# Mutating a minibinder against a DUF4351 protein

The target is a DUF4351 domain-containing protein from Leptolyngbya sp. NIES-2104, possibly a single domain of it.

Target sequence: MLGLDFNQEPRAIREAKEEGREEGREVEAIAFVTRLLDRRLGQELSESLRSRLSTLPLPLLEDLGEALLDFTTVSDLEQWLAEHS

The site lies on helices, within target residues R21 to R40 and L58 to D70. It combines hydrophobic side chains (F32, V33, L36, L61, L69) with arginines (R25, R35, R39) and acids (E28, E62, D63, E66, D70).

Starting binder: MKALKKLKKKAQKKLLFLLAIAMGGKEKAATEAFDALIESTDDDFDFDKFATKASSFFKKNGFSPYAYEFFKSVSKRFFKKEIKKAIKKLKQ

Predicted starting complex, target first:
Amino acid sequence: MLGLDFNQEPRAIREAKEEGREEGREVEAIAFVTRLLDRRLGQELSESLRSRLSTLPLPLLEDLGEALLDFTTVSDLEQWLAEHS
Amino acid sequence: MKALKKLKKKAQKKLLFLLAIAMGGKEKAATEAFDALIESTDDDFDFDKFATKASSFFKKNGFSPYAYEFFKSVSKRFFKKEIKKAIKKLKQ
Repeated sequence: MLGLDFNQEPRAIREAKEEGREEGREVEAIAFVTRLLDRRLGQELSESLRSRLSTLPLPLLEDLGEALLDFTTVSDLEQWLAEHS
Repeated sequence: MKALKKLKKKAQKKLLFLLAIAMGGKEKAATEAFDALIESTDDDFDFDKFATKASSFFKKNGFSPYAYEFFKSVSKRFFKKEIKKAIKKLKQ
């Protein structure tokens, strides 16, 4: 018989879904912050800066998302990253 | 207080601007978000009402729930920061 989809999920499926949610939050946060920075600063970020952003944990990405709303130049981003290394 | 309400609306407009920028690759979505959030402006702006409307918009336009979670977290922090700054200036 073809696979059945019951009301209850197997434990392995629940654990895989939770791991996917955590990765999804980080991936979406990096993408969101990068998009905002590109548009806020009016230029694409260097590969070095993009690499730095991809290493930030989610709480720092949230702090950066709030701070970047007041940025005007790439130097502001560089200073912020230096302070939060 | 009338001055505080003005400052809340200014912060709300910044949040709308950020949403429009974030949605730049989805022009239709940005337009719908702007229209929906304009309808939510009133004398007694409430961030939770704003967030609820934004949630519906994100879901309707196929954005990841994770993108919404991040947007909400950042927007709430930013809104609180702007209001706190404005209150400090009014007390001077």

This 92-residue minibinder meets the site mainly through helices 1 and 4 and is the first lead. A script picks the mutations, all in the binder, and applies them to the current lead. All structures and outcomes here are computed predictions, not measurements.

## Trial 1: Y66F and R77E

Binder Y66 lies against target R21, G24, R25 and E28. Binder R77 forms salt bridges with target E62 and D63 and touches E66.

After Y66F and R77E, the binder is predicted to bind far more loosely, and its pose is uncertain. A glutamate facing three acids probably repels them, though the lost tyrosine hydroxyl may also matter. The lead is unchanged.

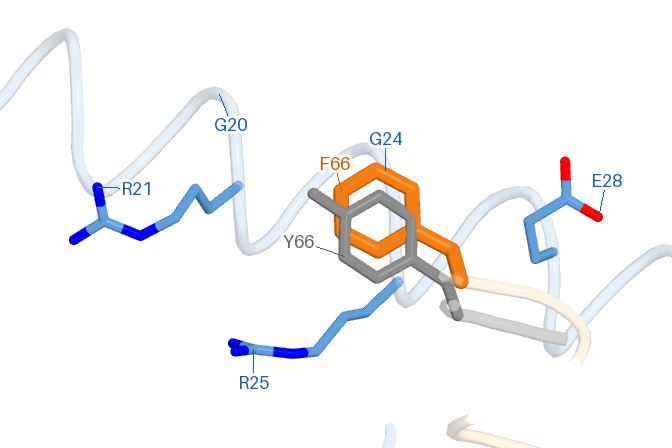
Y66F beside target R21, G24, R25 and E28, with the old side chain gray, the new one orange and target residues blue. These views use one predicted model apiece and draw its polar contacts as dashes; the text follows the consensus of the predictions, so the two can differ.

## Trial 2: F17N and R77H

Binder F17 only grazes target R40, while binder R77 pairs with target E62 and D63.

The two mutations seem to diminish predicted affinity, and no reliable pose emerges. Histidine is short and mostly neutral, so it may serve the acids poorly, while asparagine removes hydrophobic surface. Neither is kept.

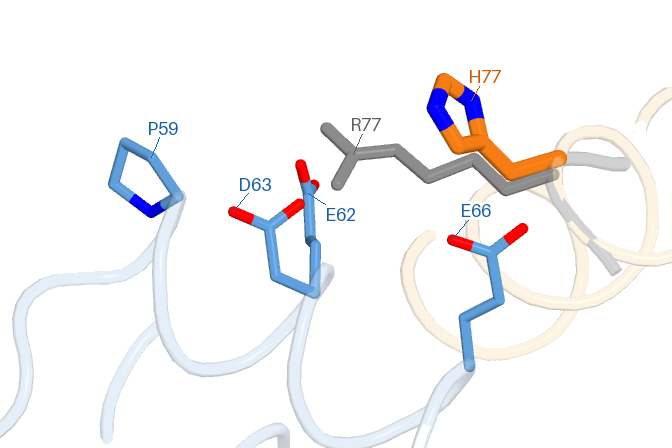
R77H with target E62, D63 and E66.

## Trial 3: S73A and K81R

Binder S73 hydrogen-bonds to target E62. Binder K81 rests on target E66 and forms a salt bridge with D70.

Predicted affinity following S73A and K81R increases over the current lead, and both carry forward. A73 now packs against target E62. R81 bridges target E66 and D70 and hydrogen-bonds to the E66 backbone, while binder K14 gains a salt bridge to D70. These polar contacts may help, but so may alanine's preference for helices.

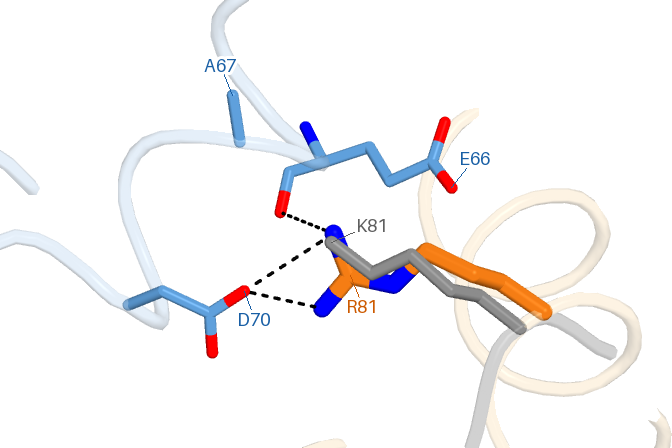
K81R with target E66 and D70.

## Trial 4: S64L and F71L

Binder S64, in a loop, touches target E28. Binder F71 sits against target F32.

Once evaluated, this binder is predicted to bind much more weakly than the current lead and cannot be placed with confidence. Leucine may be a poor neighbor for the target's glutamate, or losing the ring at 71 may disturb packing. The pair is dropped.

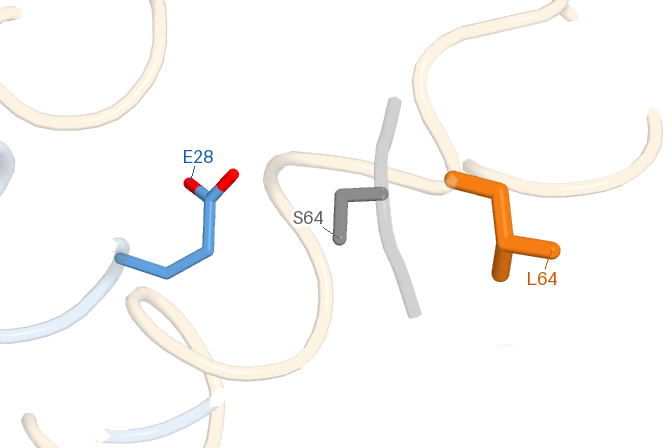
S64L near target E28, with the variant laid onto the earlier design's pose.

## Trial 5: F71N and F78M

These two phenylalanines of binder helix 4 contact target F32 and L69, respectively.

After F71N and F78M, the binder is expected to bind far more loosely, with no dependable pose. The lead stands. Both variants lacking F71 fare badly, which hints that its ring supports the interface or the binder's fold, but each carries a second mutation.

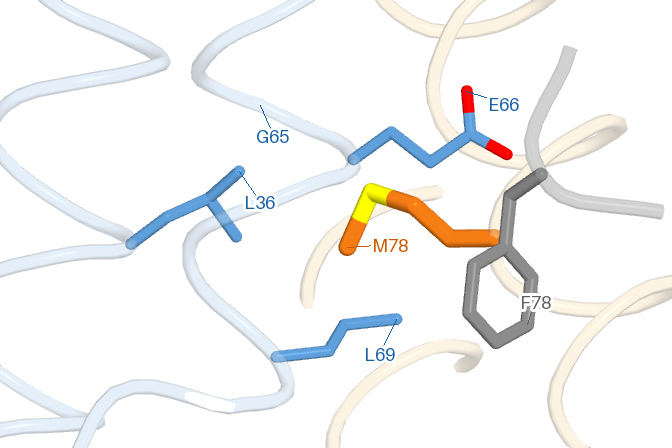
F78M with target L36, G65, E66 and L69.

## Trial 6: L18W and V74H

Binder L18 nestles among target F32, L36 and L69. Binder V74 lies over target G65.

L18W with V74H seems to diminish predicted affinity sharply, leaving the binding mode unresolved. Both side chains grow where the helices approach closely, so crowding is a plausible cause. Both are discarded.

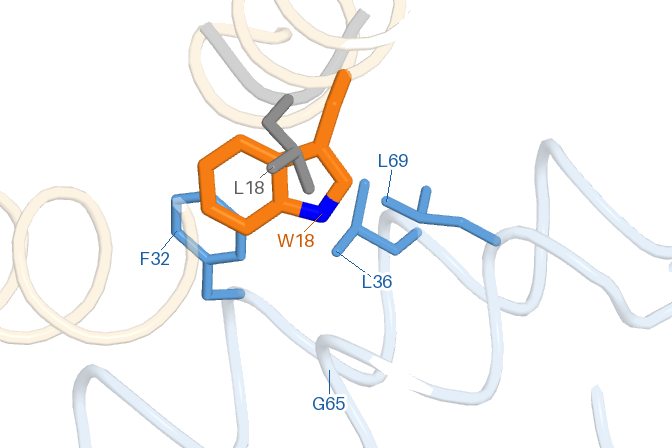
L18W among target F32, L36, G65 and L69, with the variant laid onto the earlier design's pose.

## Trial 7: I21V and R77Y

Binder I21 contacts target R35, L36 and R39. Binder R77 still bridges target E62 and D63.

Computed affinity following I21V and R77Y decreases steeply, and the pose is in doubt. Valine removes just one carbon, whereas tyrosine takes away a positive charge facing an acidic patch, making it the likelier cause. The lead stays.

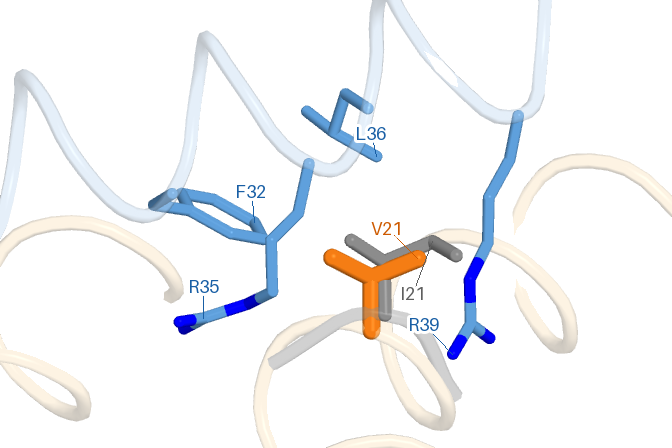
I21V with target F32, R35, L36 and R39.

## Trial 8: L18M

This mutation alone replaces the binder leucine that touches target F32, L36 and L69.

On evaluation, this binder is predicted to bind about as strongly as the current lead. M18 reaches the same three residues, and contact with target E62 shifts from binder A73 to V74. A flexible hydrophobic side chain of similar size apparently serves as well. The lead keeps L18.

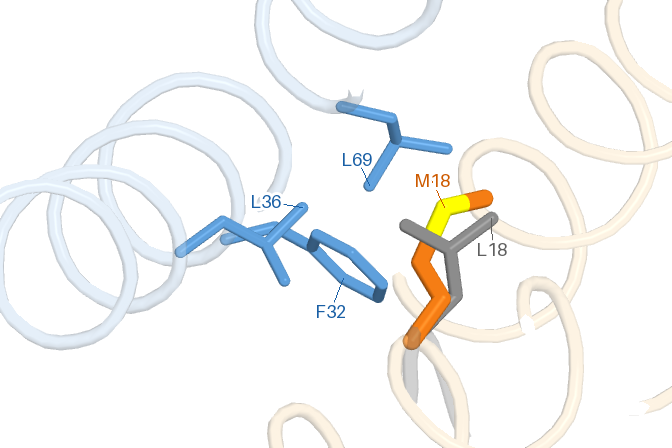
L18M with target F32, L36 and L69.

## Trial 9: I21V and R77K

Binder I21 again starts against target R35, L36 and R39, and binder R77 against target E62, D63 and E66.

After I21V and R77K, the binder is predicted to bind tighter and becomes the current lead. V21 trades target R39 for F32. K77 touches all three acids, keeping the D63 salt bridge. Binder K14 gains target L69, binder V74 gains target E62 and E66, and binder S64 leaves target E28.

The gain cannot be assigned to either mutation. However, this variant differs from trial 7 only at binder position 77, where lysine far outperforms tyrosine, probably through its charge.

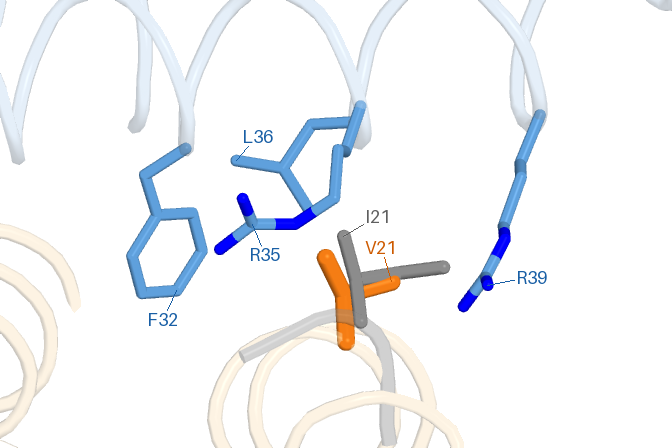
I21V beside target F32, R35, L36 and R39.

## Trial 10: A22S

The methyl group of binder A22 rests on target F32.

A22S seems to leave predicted affinity intact. Serine only brushes F32. Binder V21 loses that ring as binder A67 gains it, binder F70 loses target L61, and binder K14 moves away from the like-charged target R40. These small shifts may cancel out. A22 stays.

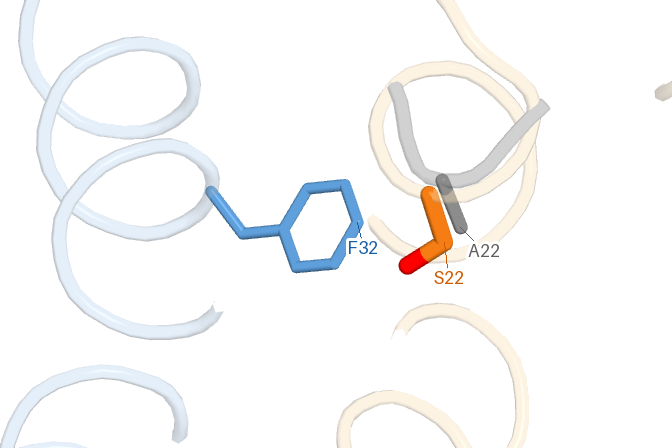
A22S with target F32.

## Trial 11: F17L and Y66E

In the current lead, binder F17 covers target L36, R39, R40 and L69. Binder Y66 lies along target G24, R25 and E28.

Modelled affinity following F17L and Y66E is maintained. L17 keeps only target L36 and R39, while binder E66 retains all three of the tyrosine's contacts. Neither ring appears essential, perhaps because leucine stays hydrophobic and glutamate is long enough to lie along the target helix. Neither mutation is adopted.

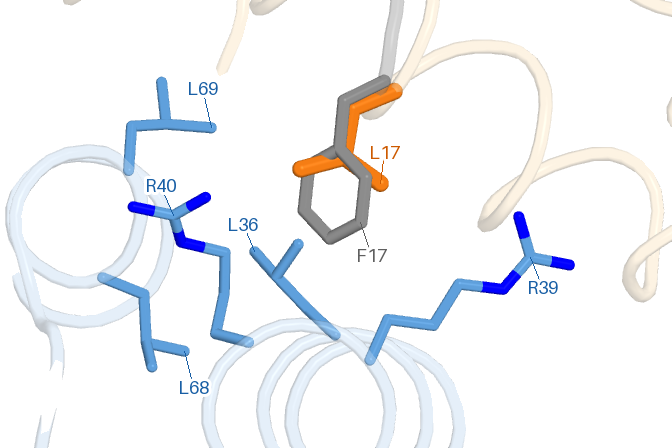
F17L with target L36, R39, R40 and L69.

## Trial 12: A67R

Binder A67, on helix 4, makes only glancing contact with target E28 and F32.

On evaluation, this binder is predicted to bind more strongly than the current lead and replaces it. R67 packs against both residues and forms a salt bridge with target E28. As the only mutation, it earns the credit, probably because its long chain fills unused space while delivering a complementary charge.

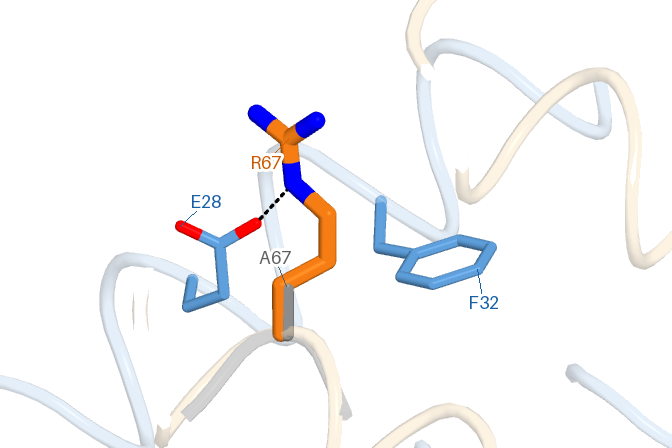
A67R with target E28 and F32.

## Trial 13: K14R and F70Y

Binder K14 touches target L69 and pairs with D70. Binder F70 is surrounded by target A29, F32, V33, L58, L61 and E62.

After K14R and F70Y, the binder is expected to bind far more loosely, and the model offers no trustworthy pose. Burying a hydroxyl in this mostly hydrophobic pocket is the more plausible cause, although the bulkier arginine is not ruled out. Both are dropped.

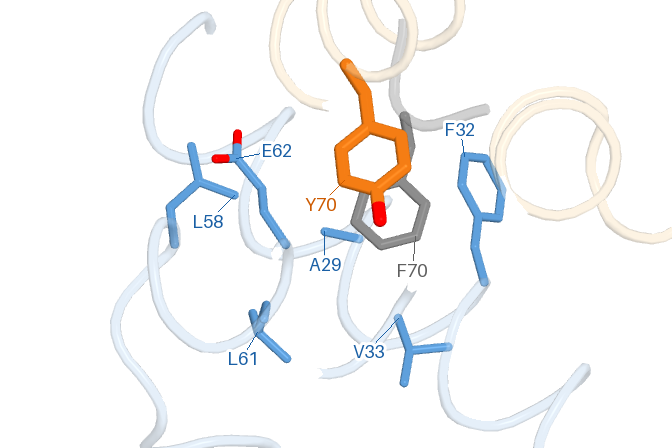
F70Y among target A29, F32, V33, L58, L61 and E62.

## Trial 14: G25S and R81N

Binder G25, in a loop, just reaches target R39. Binder R81 forms salt bridges with target E66 and D70.

G25S with R81N seems to enhance predicted affinity, and this variant takes the lead. S25 has no stable target contact, and N81 makes only a hydrogen bond to target E66. Binder F71 and F78 lose target F32 and L69, respectively. The contacts do not explain the gain, but they suggest that position 81 can do without salt bridges.

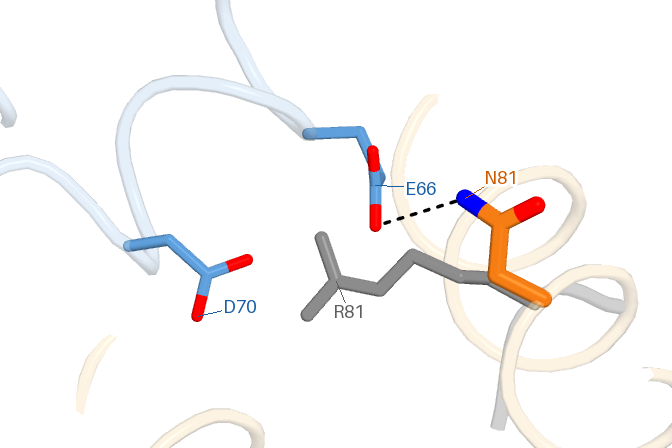
R81N with target E66 and D70.

## Trial 15: K10R and G24E

Neither binder K10, on helix 1, nor binder G24, in a loop, touches the target consistently.

Expected affinity following K10R and G24E decreases, so the lead is retained. R10 stays clear of the target and E24 skims target R35, while binder F71 and F78 regain their contacts. Nothing here accounts for the loss, though the loop may need glycine's backbone freedom.

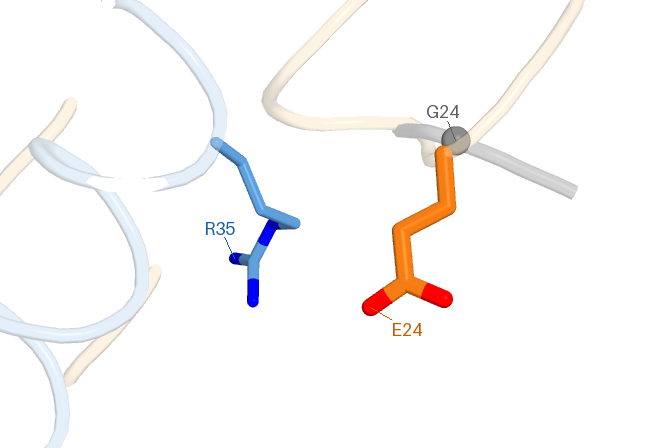
G24E near target R35.

## Trial 16: K49T and Y66D

Binder K49, on helix 3, has no lasting target contact. Binder Y66 spans target R21, G24, R25 and E28.

Once evaluated, this binder is predicted to bind more weakly than the current lead and is set aside. D66 reaches only target R25 and E28, and binder E69 loses its salt bridge to R25, although binder F71 and F78 regain contacts. Since glutamate was tolerated at 66, aspartate's short reach is a likelier problem than its charge. K49T may also destabilize its helix.

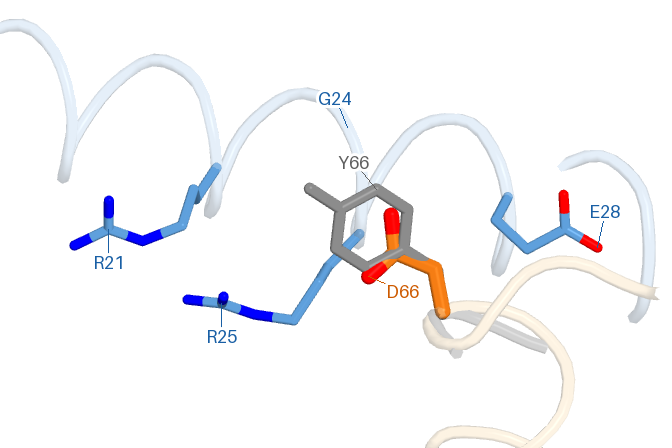
Y66D with target R21, G24, R25 and E28.

## Trial 17: L37A and N81K

Binder L37, on helix 2, makes no regular contact with the target. Binder N81 hydrogen-bonds to target E66.

After L37A and N81K, the binder is predicted to bind more loosely. K81 forms a salt bridge with target E66, binder E27 gains one with target R39, and binder L18 shifts from target F32 to L69. The new charge pairs do not explain a loss. L37A may weaken the binder's own core, but its effect is not isolated. The lead holds.

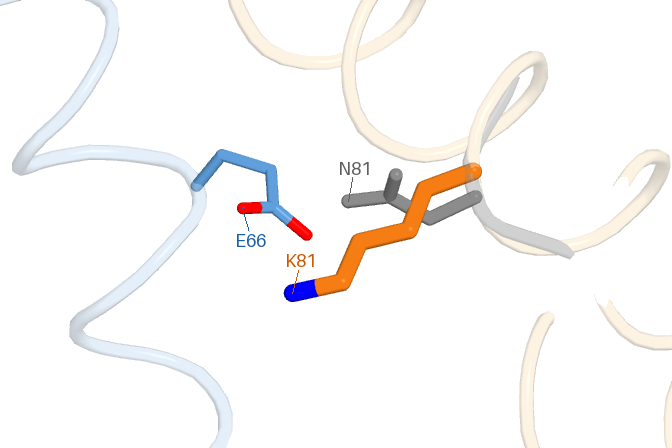
N81K with target E66.

## Trial 18: A73R

Binder A73 sits against target E62.

A73R seems to diminish predicted affinity and is not kept. R73 adds a salt bridge to target E62, while binder L18 slides from target F32 to L69, and binder F71 and F78 pick up target F32 and E66, respectively. The large side chain may shift the helices enough to outweigh its charge pair.

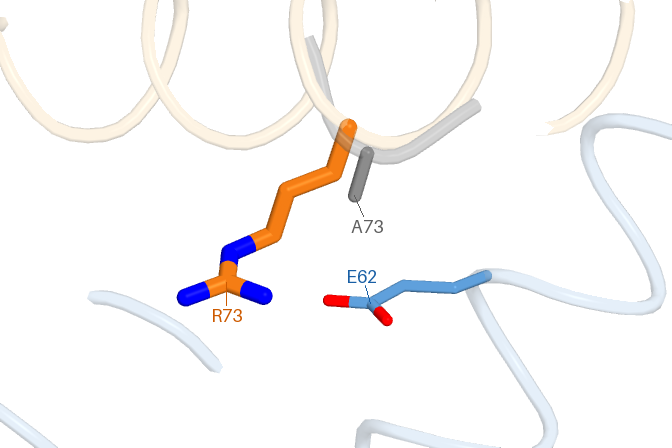
A73R with target E62.

## The final design

The best design comes from trial 14 and differs from the start by I21V, G25S, A67R, S73A, R77K and K81N. It is predicted to bind far more strongly than the starting binder, with a confidently modelled interface.

Final binder: MKALKKLKKKAQKKLLFLLAVAMGSKEKAATEAFDALIESTDDDFDFDKFATKASSFFKKNGFSPYRYEFFKAVSKKFFKNEIKKAIKKLKQ

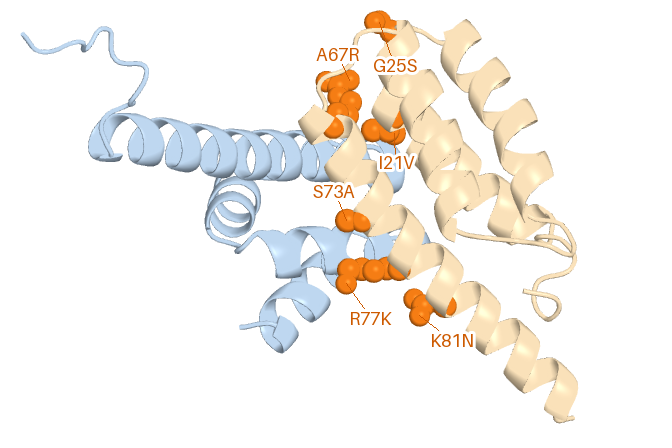
The whole final complex, with the target pale blue, the binder pale orange and side chains that differ from the start as orange spheres.

## What this target wants from a binder

The predictions favor a closely fitted hydrophobic center. Binder F70 fills the pocket formed by target A29, F32, V33, L61 and E62, and V74 lies over target G65. On helix 1, binder F17, L18, V21 and A22 cover the patch around target F32 and L36. Leucine at 17, methionine at 18 and serine at 22 are tolerated.

Around that center, the predictions favor arginine at binder 67 for target E28, and a positive side chain at 77 for the acids around target D63. Binder K14 and E69 pair with target D70 and R25. Position 66 appears to need reach, 73 suits a small residue, and 81 does well with a neutral hydrogen-bonding asparagine.

The predictions argue against arginine at binder 73, where an added salt bridge accompanies weaker computed binding. With less certainty, because the mutations came in pairs, they also disfavor removing the positive charge at 77, adding a hydroxyl at 70, enlarging 18 and 74, or replacing F71.